# Mutating a minibinder against a DUF4410 protein

The target was the DUF4410 domain-containing protein from a Myxococcales bacterium.

Target sequence: MLRGLRLLGVVAVLAAASAPTAPAHAKPSAEELSSRRGRPTVKLDRLDFPTDVAGARYFKKRLRRMLEKHVRRVEWGAGRNNTIEYRFAVTTLKLEKHDDVLRVSCTAVGRLPGGKSAKSHISFGGDPRKRNHVVEHVLEIVSRGVITRLAELERVRRGDLDKSRVRAPRNNED

Starting binder sequence: MEIKTLEEFDELADKLFDNEDNIKILKAFVEDRVDEDGKPYIYAEIRAIDSDGFKYLLTFEFSDVD

A model of the two together, with the target as the first chain:
Amino acid sequence: MLRGLRLLGVVAVLAAASAPTAPAHAKPSAEELSSRRGRPTVKLDRLDFPTDVAGARYFKKRLRRMLEKHVRRVEWGAGRNNTIEYRFAVTTLKLEKHDDVLRVSCTAVGRLPGGKSAKSHISFGGDPRKRNHVVEHVLEIVSRGVITRLAELERVRRGDLDKSRVRAPRNNED
Amino acid sequence: MEIKTLEEFDELADKLFDNEDNIKILKAFVEDRVDEDGKPYIYAEIRAIDSDGFKYLLTFEFSDVD
């Protein structure tokens, strides 16, 4: 629960932000008007996943669900009748067991239609007894990071977030 | 040791993949870095050990690319 809250820049910007439409009076602020105009439709255009990993089909299916979840939990900007199609690729997923240590590395890239993209890489070394659990957490982390950043980039493109307040790659500055 | 966000590196990577009270964090940090082409990225690292003495390393790198 807590990690979703901290990864949504809109929530942090909006304070108490799970209630964007809590108007006290007839004319809400610009933020509240933005909430009332609805949200863009966000669609996964393409998902690429390595085929040479045992269980690839299972992990790709899990990843698709993670992406759907992350997309719903972040702010993409305002405007009904707008569609954002993004692409996501796991370009590398390597699993090795050496000296009774499981090593997992994963690189993922997300892309917006306008050419903006975000890349994350994660590396794990640890107990080999939980292979699938480790891979699922690795995928969760890379996908969350990428989707959060794509949403920030899209808000900047739409003029819904000041470019000077977007830190590469993650947080607004104080 | 200290964090510096990525929401305290996703709460010490879900207290190292849900092994929670059996996990002791030895070192954890997040820092801004610049790659060889001058592009900024974030680096994050967790080192941990469990109650059986097994050591863990989790690293995370994140950047924009064109």

All structures and outcomes here came from computed predictions of the interface, not from binding measurements.

## 1. Position 16

The first binder mutation was L to V at position 16, a loop site that grazed target F124. The design scored level with the starting binder, which remained the reference, the best design so far. V16 made no lasting contact, suggesting that the leucine's touch had contributed little.

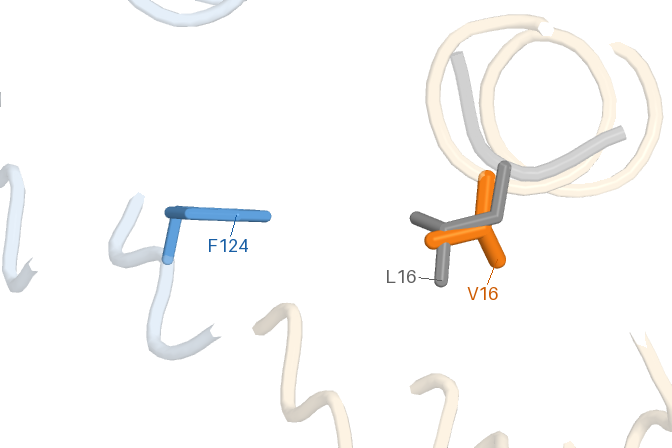
L to V at position 16 beside target F124, with the old side chain gray, the new one orange and target residues blue. Throughout, dashed lines are the polar contacts of just the one model drawn; the description keeps to bonds found in a majority of the models.

## 2. Position 62

F to Y at position 62 altered a ring on the binder's third strand that lay against target A118, K119, S120, G145 and R149. Predicted affinity fell. The binder shifted, and Y62 kept only target R149, perhaps because the added hydroxyl fitted poorly between the target's strand and helix.

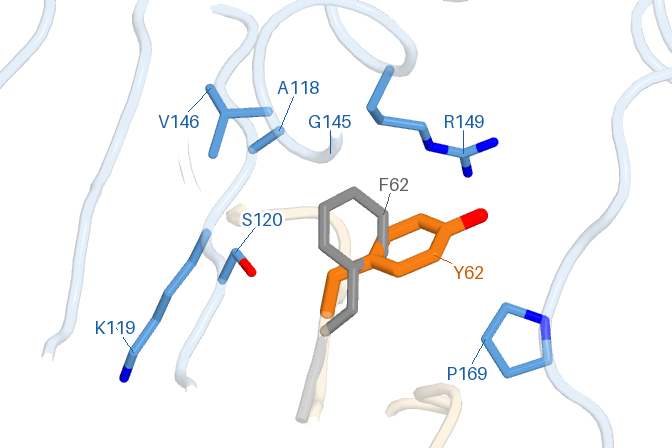
F to Y at position 62, with target A118, S120, G145 and R149.

## 3. Positions 7, 11 and 58

E to H at position 7 and E to D at position 11 changed loop residues without steady target contacts, while L to F at position 58 changed a third-strand residue touching target I122 and F124. The design scored below the reference. F58 also reached target I141, but the binder moved and its D10 stopped packing against target R144. The larger ring may have displaced other contacts, though it was not tested alone.

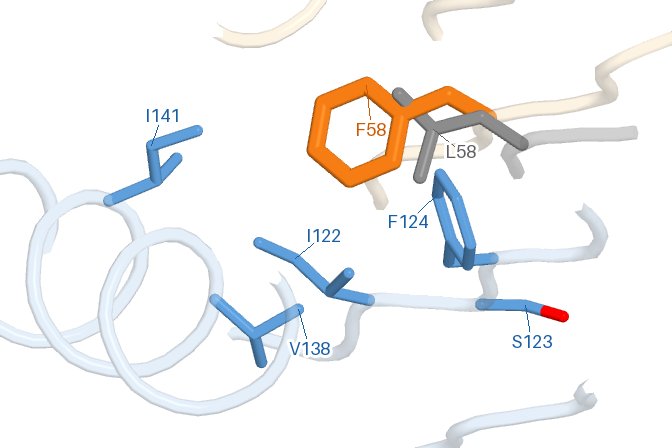
L to F at position 58, with target I122, F124 and I141.

## 4. Position 54

F to R at position 54 replaced a third-strand ring resting on target G126, D127 and P128. Predicted affinity rose, and this design became the reference. R54 still touched target D127 and formed a salt bridge with target D100, plus a hydrogen bond to its backbone. A long, positive side chain probably suited these acidic loops.

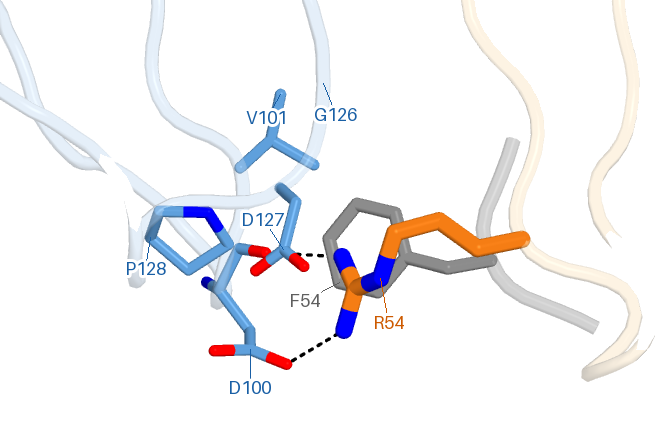
F to R at position 54, with target D100, G126, D127 and P128.

## 5. Position 54

R to Q at position 54 exchanged the arginine paired with target D100 for a neutral amide. The predicted effect was negative. In a shifted pose, Q54 only brushed target G126 and D127, suggesting that polarity could not replace arginine's charge and reach.

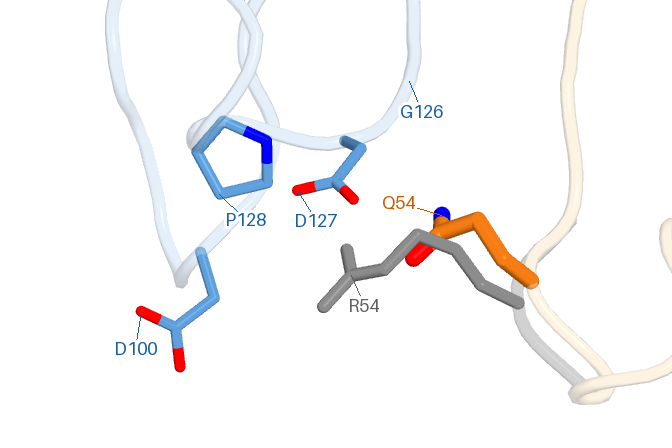
R to Q at position 54, with target D100, G126 and D127.

## 6. Position 17

F to K at position 17 changed a loop residue that lay against target F124 and H137 and made a backbone hydrogen bond to target H133. The design scored far below the reference. No reliable complex was predicted, but trading a ring for a charge plausibly removed a hydrophobic anchor.

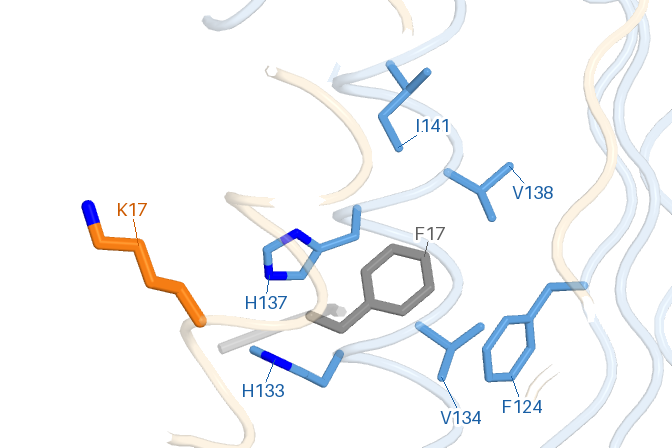
F to K at position 17, overlaid on the earlier pose, with target F124, H133 and H137.

## 7. Positions 10, 32 and 60

This design combined D to T at position 10, D to Y at position 32 and F to Y at position 60. Binder D10 had formed a salt bridge with target R144, and D32, on the first strand, another with target R167. On the third strand, F60 had touched target S120 and I141.

The design scored above the reference and replaced it. Both salt bridges disappeared, while the binder shifted and Y60 added target I122. Better packing may have outweighed the losses, but no single mutation could be credited.

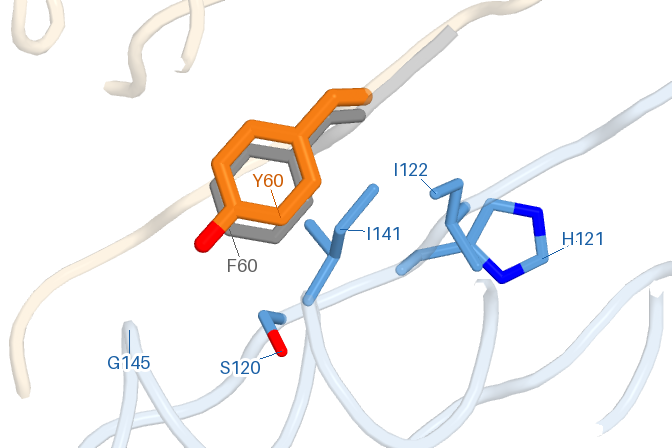
F to Y at position 60, with target S120, I122 and I141.

## 8. Positions 32, 60 and 62

Next came Y to D at position 32, Y to A at position 60 and F to L at position 62. Binder Y32 had grazed target P169, Y60 had touched target S120, I122 and I141, and F62 had met target A118, S120, G145 and R149.

Predicted affinity rose, and all three mutations entered the reference. D32 regained its salt bridge with target R167, A60 made little contact, and L62 kept target S120 and R149. Binder K4 and E61 gained backbone hydrogen bonds to target R167 and S120, respectively. Smaller side chains may have let the binder settle differently, although their effect was inseparable from the restored charge.

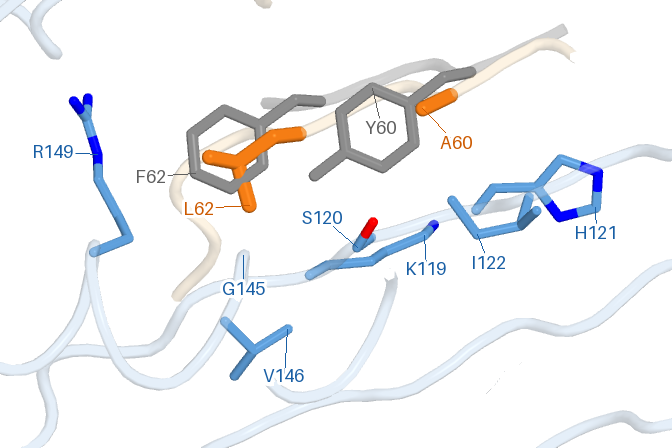
F to L at position 62 and Y to A at position 60, with target S120, I122 and R149.

## 9. Positions 30, 42 and 66

V to T at position 30 and I to H at position 42 changed first- and second-strand residues that respectively grazed and pressed against target R167. D to A at position 66 changed the binder's last residue, near target G115 and R170. Predicted affinity fell sharply. Neither T30 nor H42 held a contact, and binder K4 lost its bond to target R167. Nonpolar support for that arginine may have mattered.

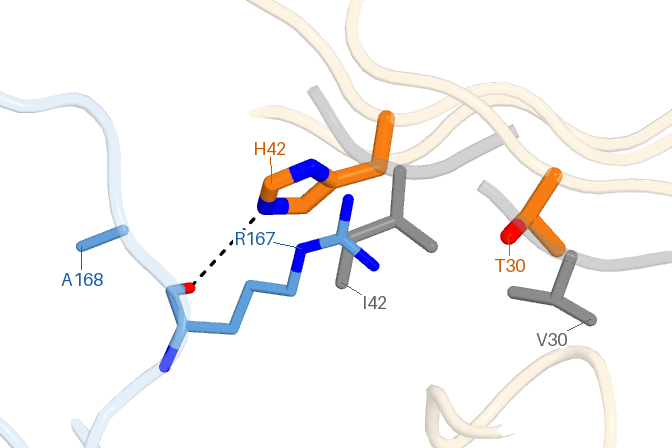
I to H at position 42 and V to T at position 30, with target R167 and A168.

## 10. Positions 10, 60 and 65

The mutations were T to D at position 10, A to L at position 60 and V to E at position 65. Binder T10 had touched target I141, A60 had skimmed target H121 and I122, and third-strand V65 had contacted target S117 and K119.

The predicted effect was neutral, so the reference stayed. D10 and E65 formed salt bridges with target R144 and K119, respectively, and L60 met target I122 and I141. These added contacts did not explain the unchanged result.

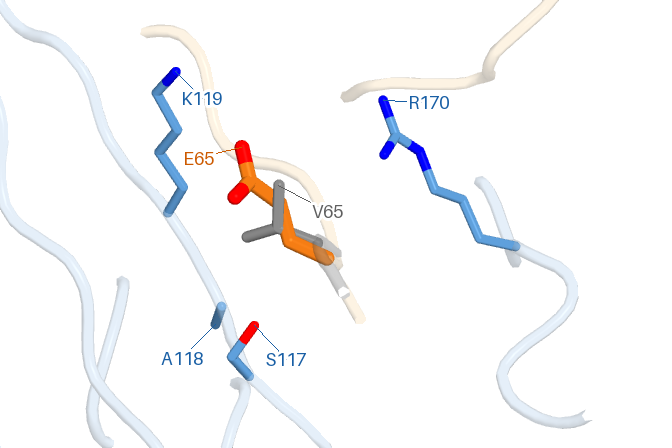
V to E at position 65, with target S117 and K119.

## 11. Positions 32, 58 and 66

D to E at position 32 lengthened the partner of target R167. It came with L to M at position 58, against target F124, and D to T at position 66, near target G115 and R170. The design scored below the reference. M58 kept its contact, but binder E32, K4 and I42 all lost target R167, suggesting that this site needed the right length as well as charge.

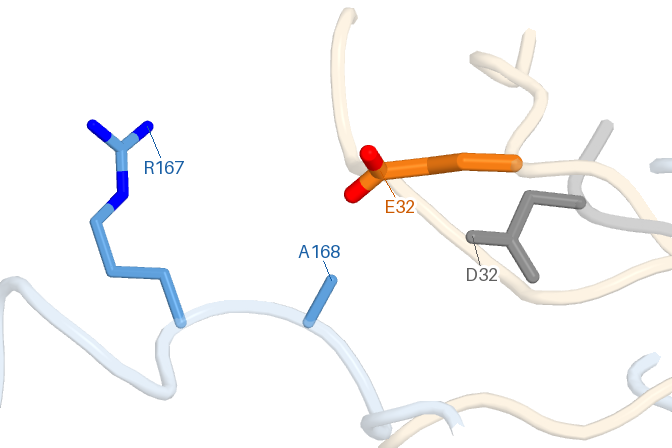
D to E at position 32, with target R167 and A168.

## 12. Positions 17, 54 and 58

F to Y at position 17 and L to F at position 58 enlarged two residues touching target F124, while R to F at position 54 replaced the partner of target D100. The predicted effect was strongly negative. The binder could not be placed with confidence. Phenylalanine had already fared poorly at 54 and, alongside other mutations, at 58, so Y17 could not be singled out.

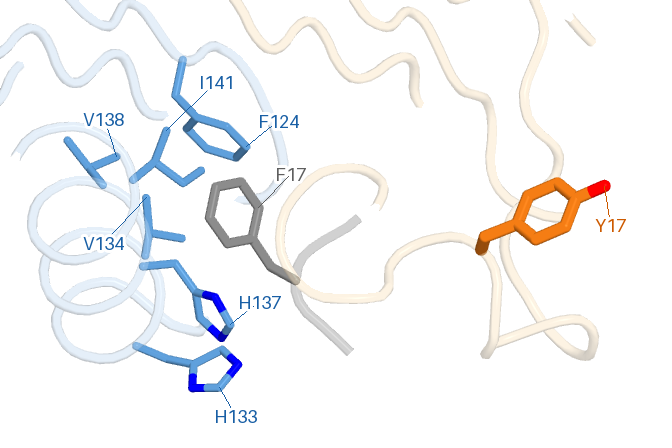
F to Y at position 17, overlaid on the earlier pose, with target F124, H137 and I141.

## 13. Positions 18, 32 and 65

This design carried D to E at position 18, D to R at position 32 and V to E at position 65. Binder loop residue D18 had hydrogen-bonded to target H133 and H137, D32 had paired with target R167, and V65 had touched target S117 and K119.

Predicted affinity fell. E65 formed its salt bridge with target K119, but E18 lost the hydrogen bonds, and binder R32, K4 and I42 lost target R167. Repulsion between the arginines was a plausible contributor.

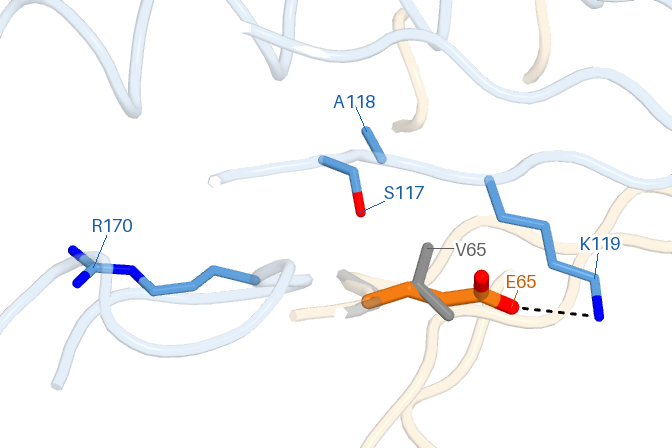
V to E at position 65, with target S117, A118 and K119.

## 14. Positions 57, 62 and 65

The third strand received L to E at position 57, L to E at position 62 and V to E at position 65. Binder L57 had paired through its backbone with target G125, L62 had touched target S120 and R149, and V65 had met target S117 and K119.

The design scored below the reference. Backbone pairing survived at 57 and 65, but E62 lost target R149 despite their opposite charges. That spot probably preferred nonpolar packing.

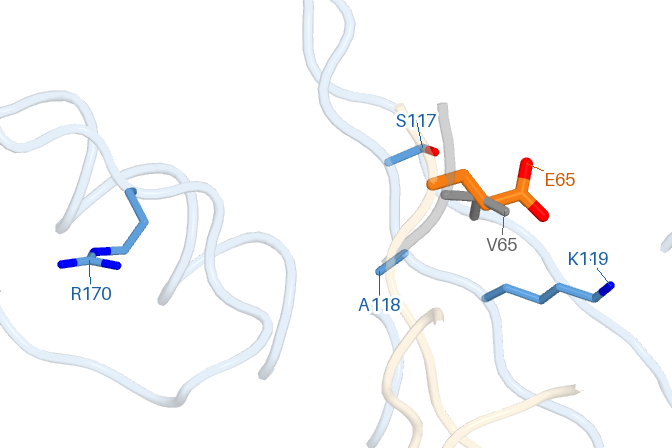
V to E at position 65, with target S117, K119 and R170.

## 15. Positions 18, 56 and 64

D to E at position 18 altered the partner of target H133 and H137. On the third strand, Y to A at position 56 removed a ring lying on target F124, G126 and D127, and D to S at position 64 replaced the acid paired with target R149. Predicted affinity fell steeply. No dependable pose emerged, so the loss of packing and charge pairing remained only a likely explanation.

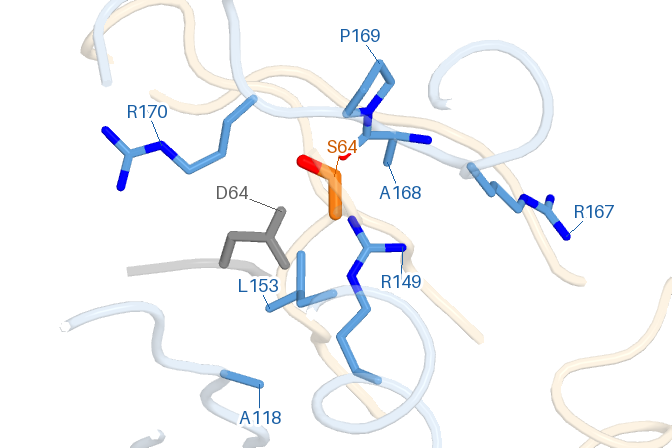
D to S at position 64, overlaid on the earlier pose, with target R149, L153 and R170.

## 16. Position 60

A to L at position 60, now alone, enlarged a residue that skimmed target H121 and I122. Predicted affinity held about steady, and the reference was kept. Binder L60 and L58 both gained packing against target I122, so filling this space apparently offered little net benefit.

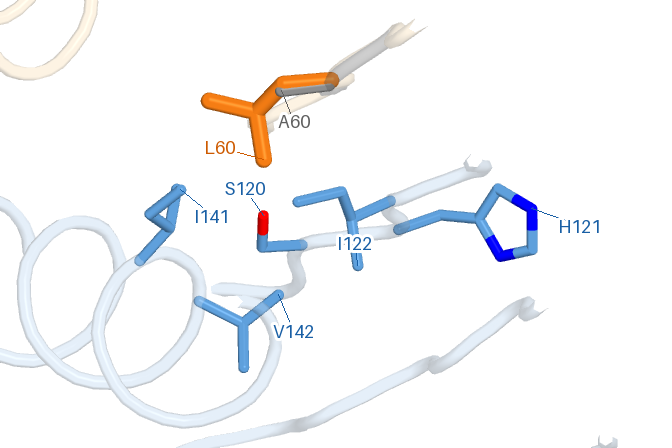
A to L at position 60, with target H121, I122 and I141.

## 17. Positions 54, 57 and 66

R to E at position 54 reversed the charge facing target D100 and D127. It came with L to E at position 57, paired with target G125, and D to E at position 66, near target G115 and R170. The design scored far below the reference. E57 kept its backbone bond and E66 stayed peripheral, but E54 held no contact, probably because the acidic loops repelled it.

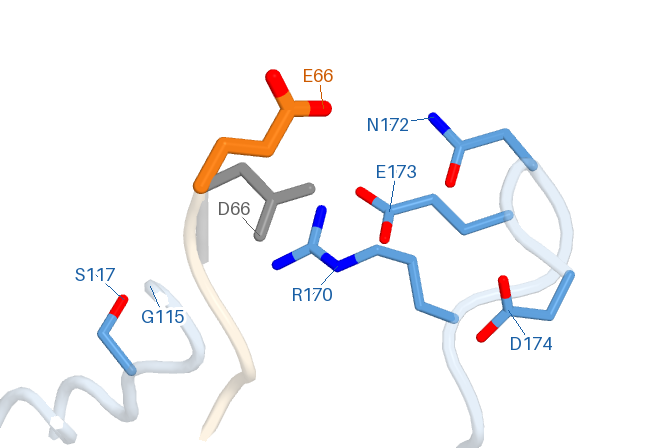
D to E at position 66, with target G115, S117 and R170.

## 18. Positions 14, 54 and 64

D to E at position 14 changed a loop residue touching target H137, while R to E at position 54 and D to S at position 64 replaced the partners of target D100 and R149. The predicted effect was strongly negative. There was no trustworthy pose to inspect, but losing salt bridges at both ends of the third strand was a plausible cause.

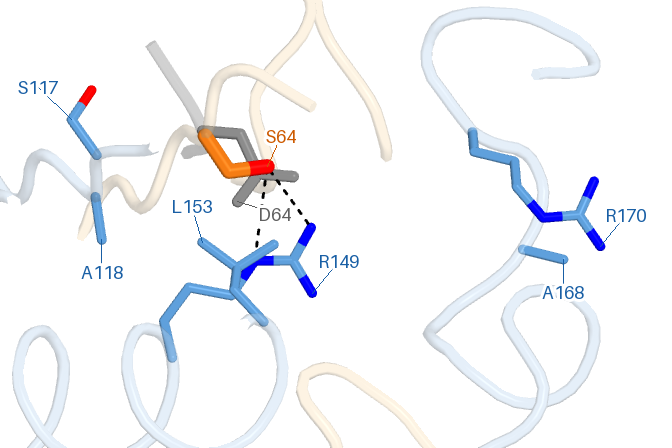
D to S at position 64, with target R149, L153 and R170.

## What the predictions favored

Design 8 was the best overall and scored far above the start, with a confidently predicted interface. It carried D to T at position 10, F to R at position 54, F to A at position 60 and F to L at position 62.

Final binder sequence: MEIKTLEEFTELADKLFDNEDNIKILKAFVEDRVDEDGKPYIYAEIRAIDSDGRKYLLTAELSDVD

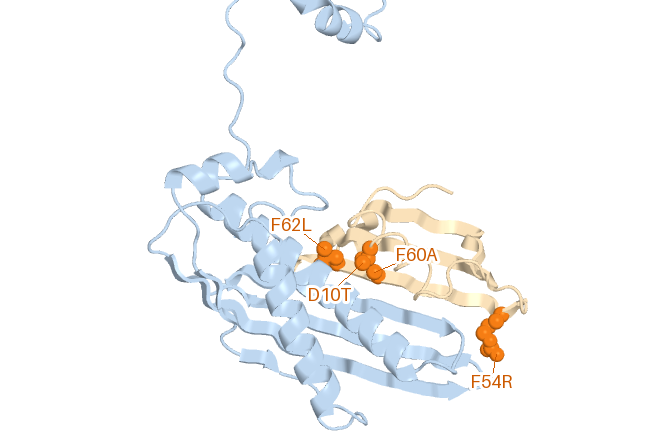
The final complex, with the target pale blue, the binder pale orange and side chains that differ from the start as orange spheres.

The predictions favored a binder strand whose backbone, at positions 57, 59, 61, 63 and 65, paired with the target strand from S117 to G125. Single mutations gave the clearest side-chain preferences: a long positive residue at binder position 54, facing target D100, and a hydrophobic ring at 17, against target F124 and H137.

Combined mutations suggested keeping a short acid at binder position 32 and a nonpolar residue at 42 for target R167. They also pointed to tyrosine at 56 and leucine at 58 for target F124, aspartate at 18 for target H133 and H137, and leucine at 62 and aspartate at 64 for target R149.

The predictions disfavored lysine at binder position 17, glutamine at 54 and tyrosine at 62 and, less certainly, glutamate at 32, 54 or 62, arginine at 32 and phenylalanine at 58. Extra bulk at 60 was unnecessary, and added contacts did not reliably raise predicted affinity.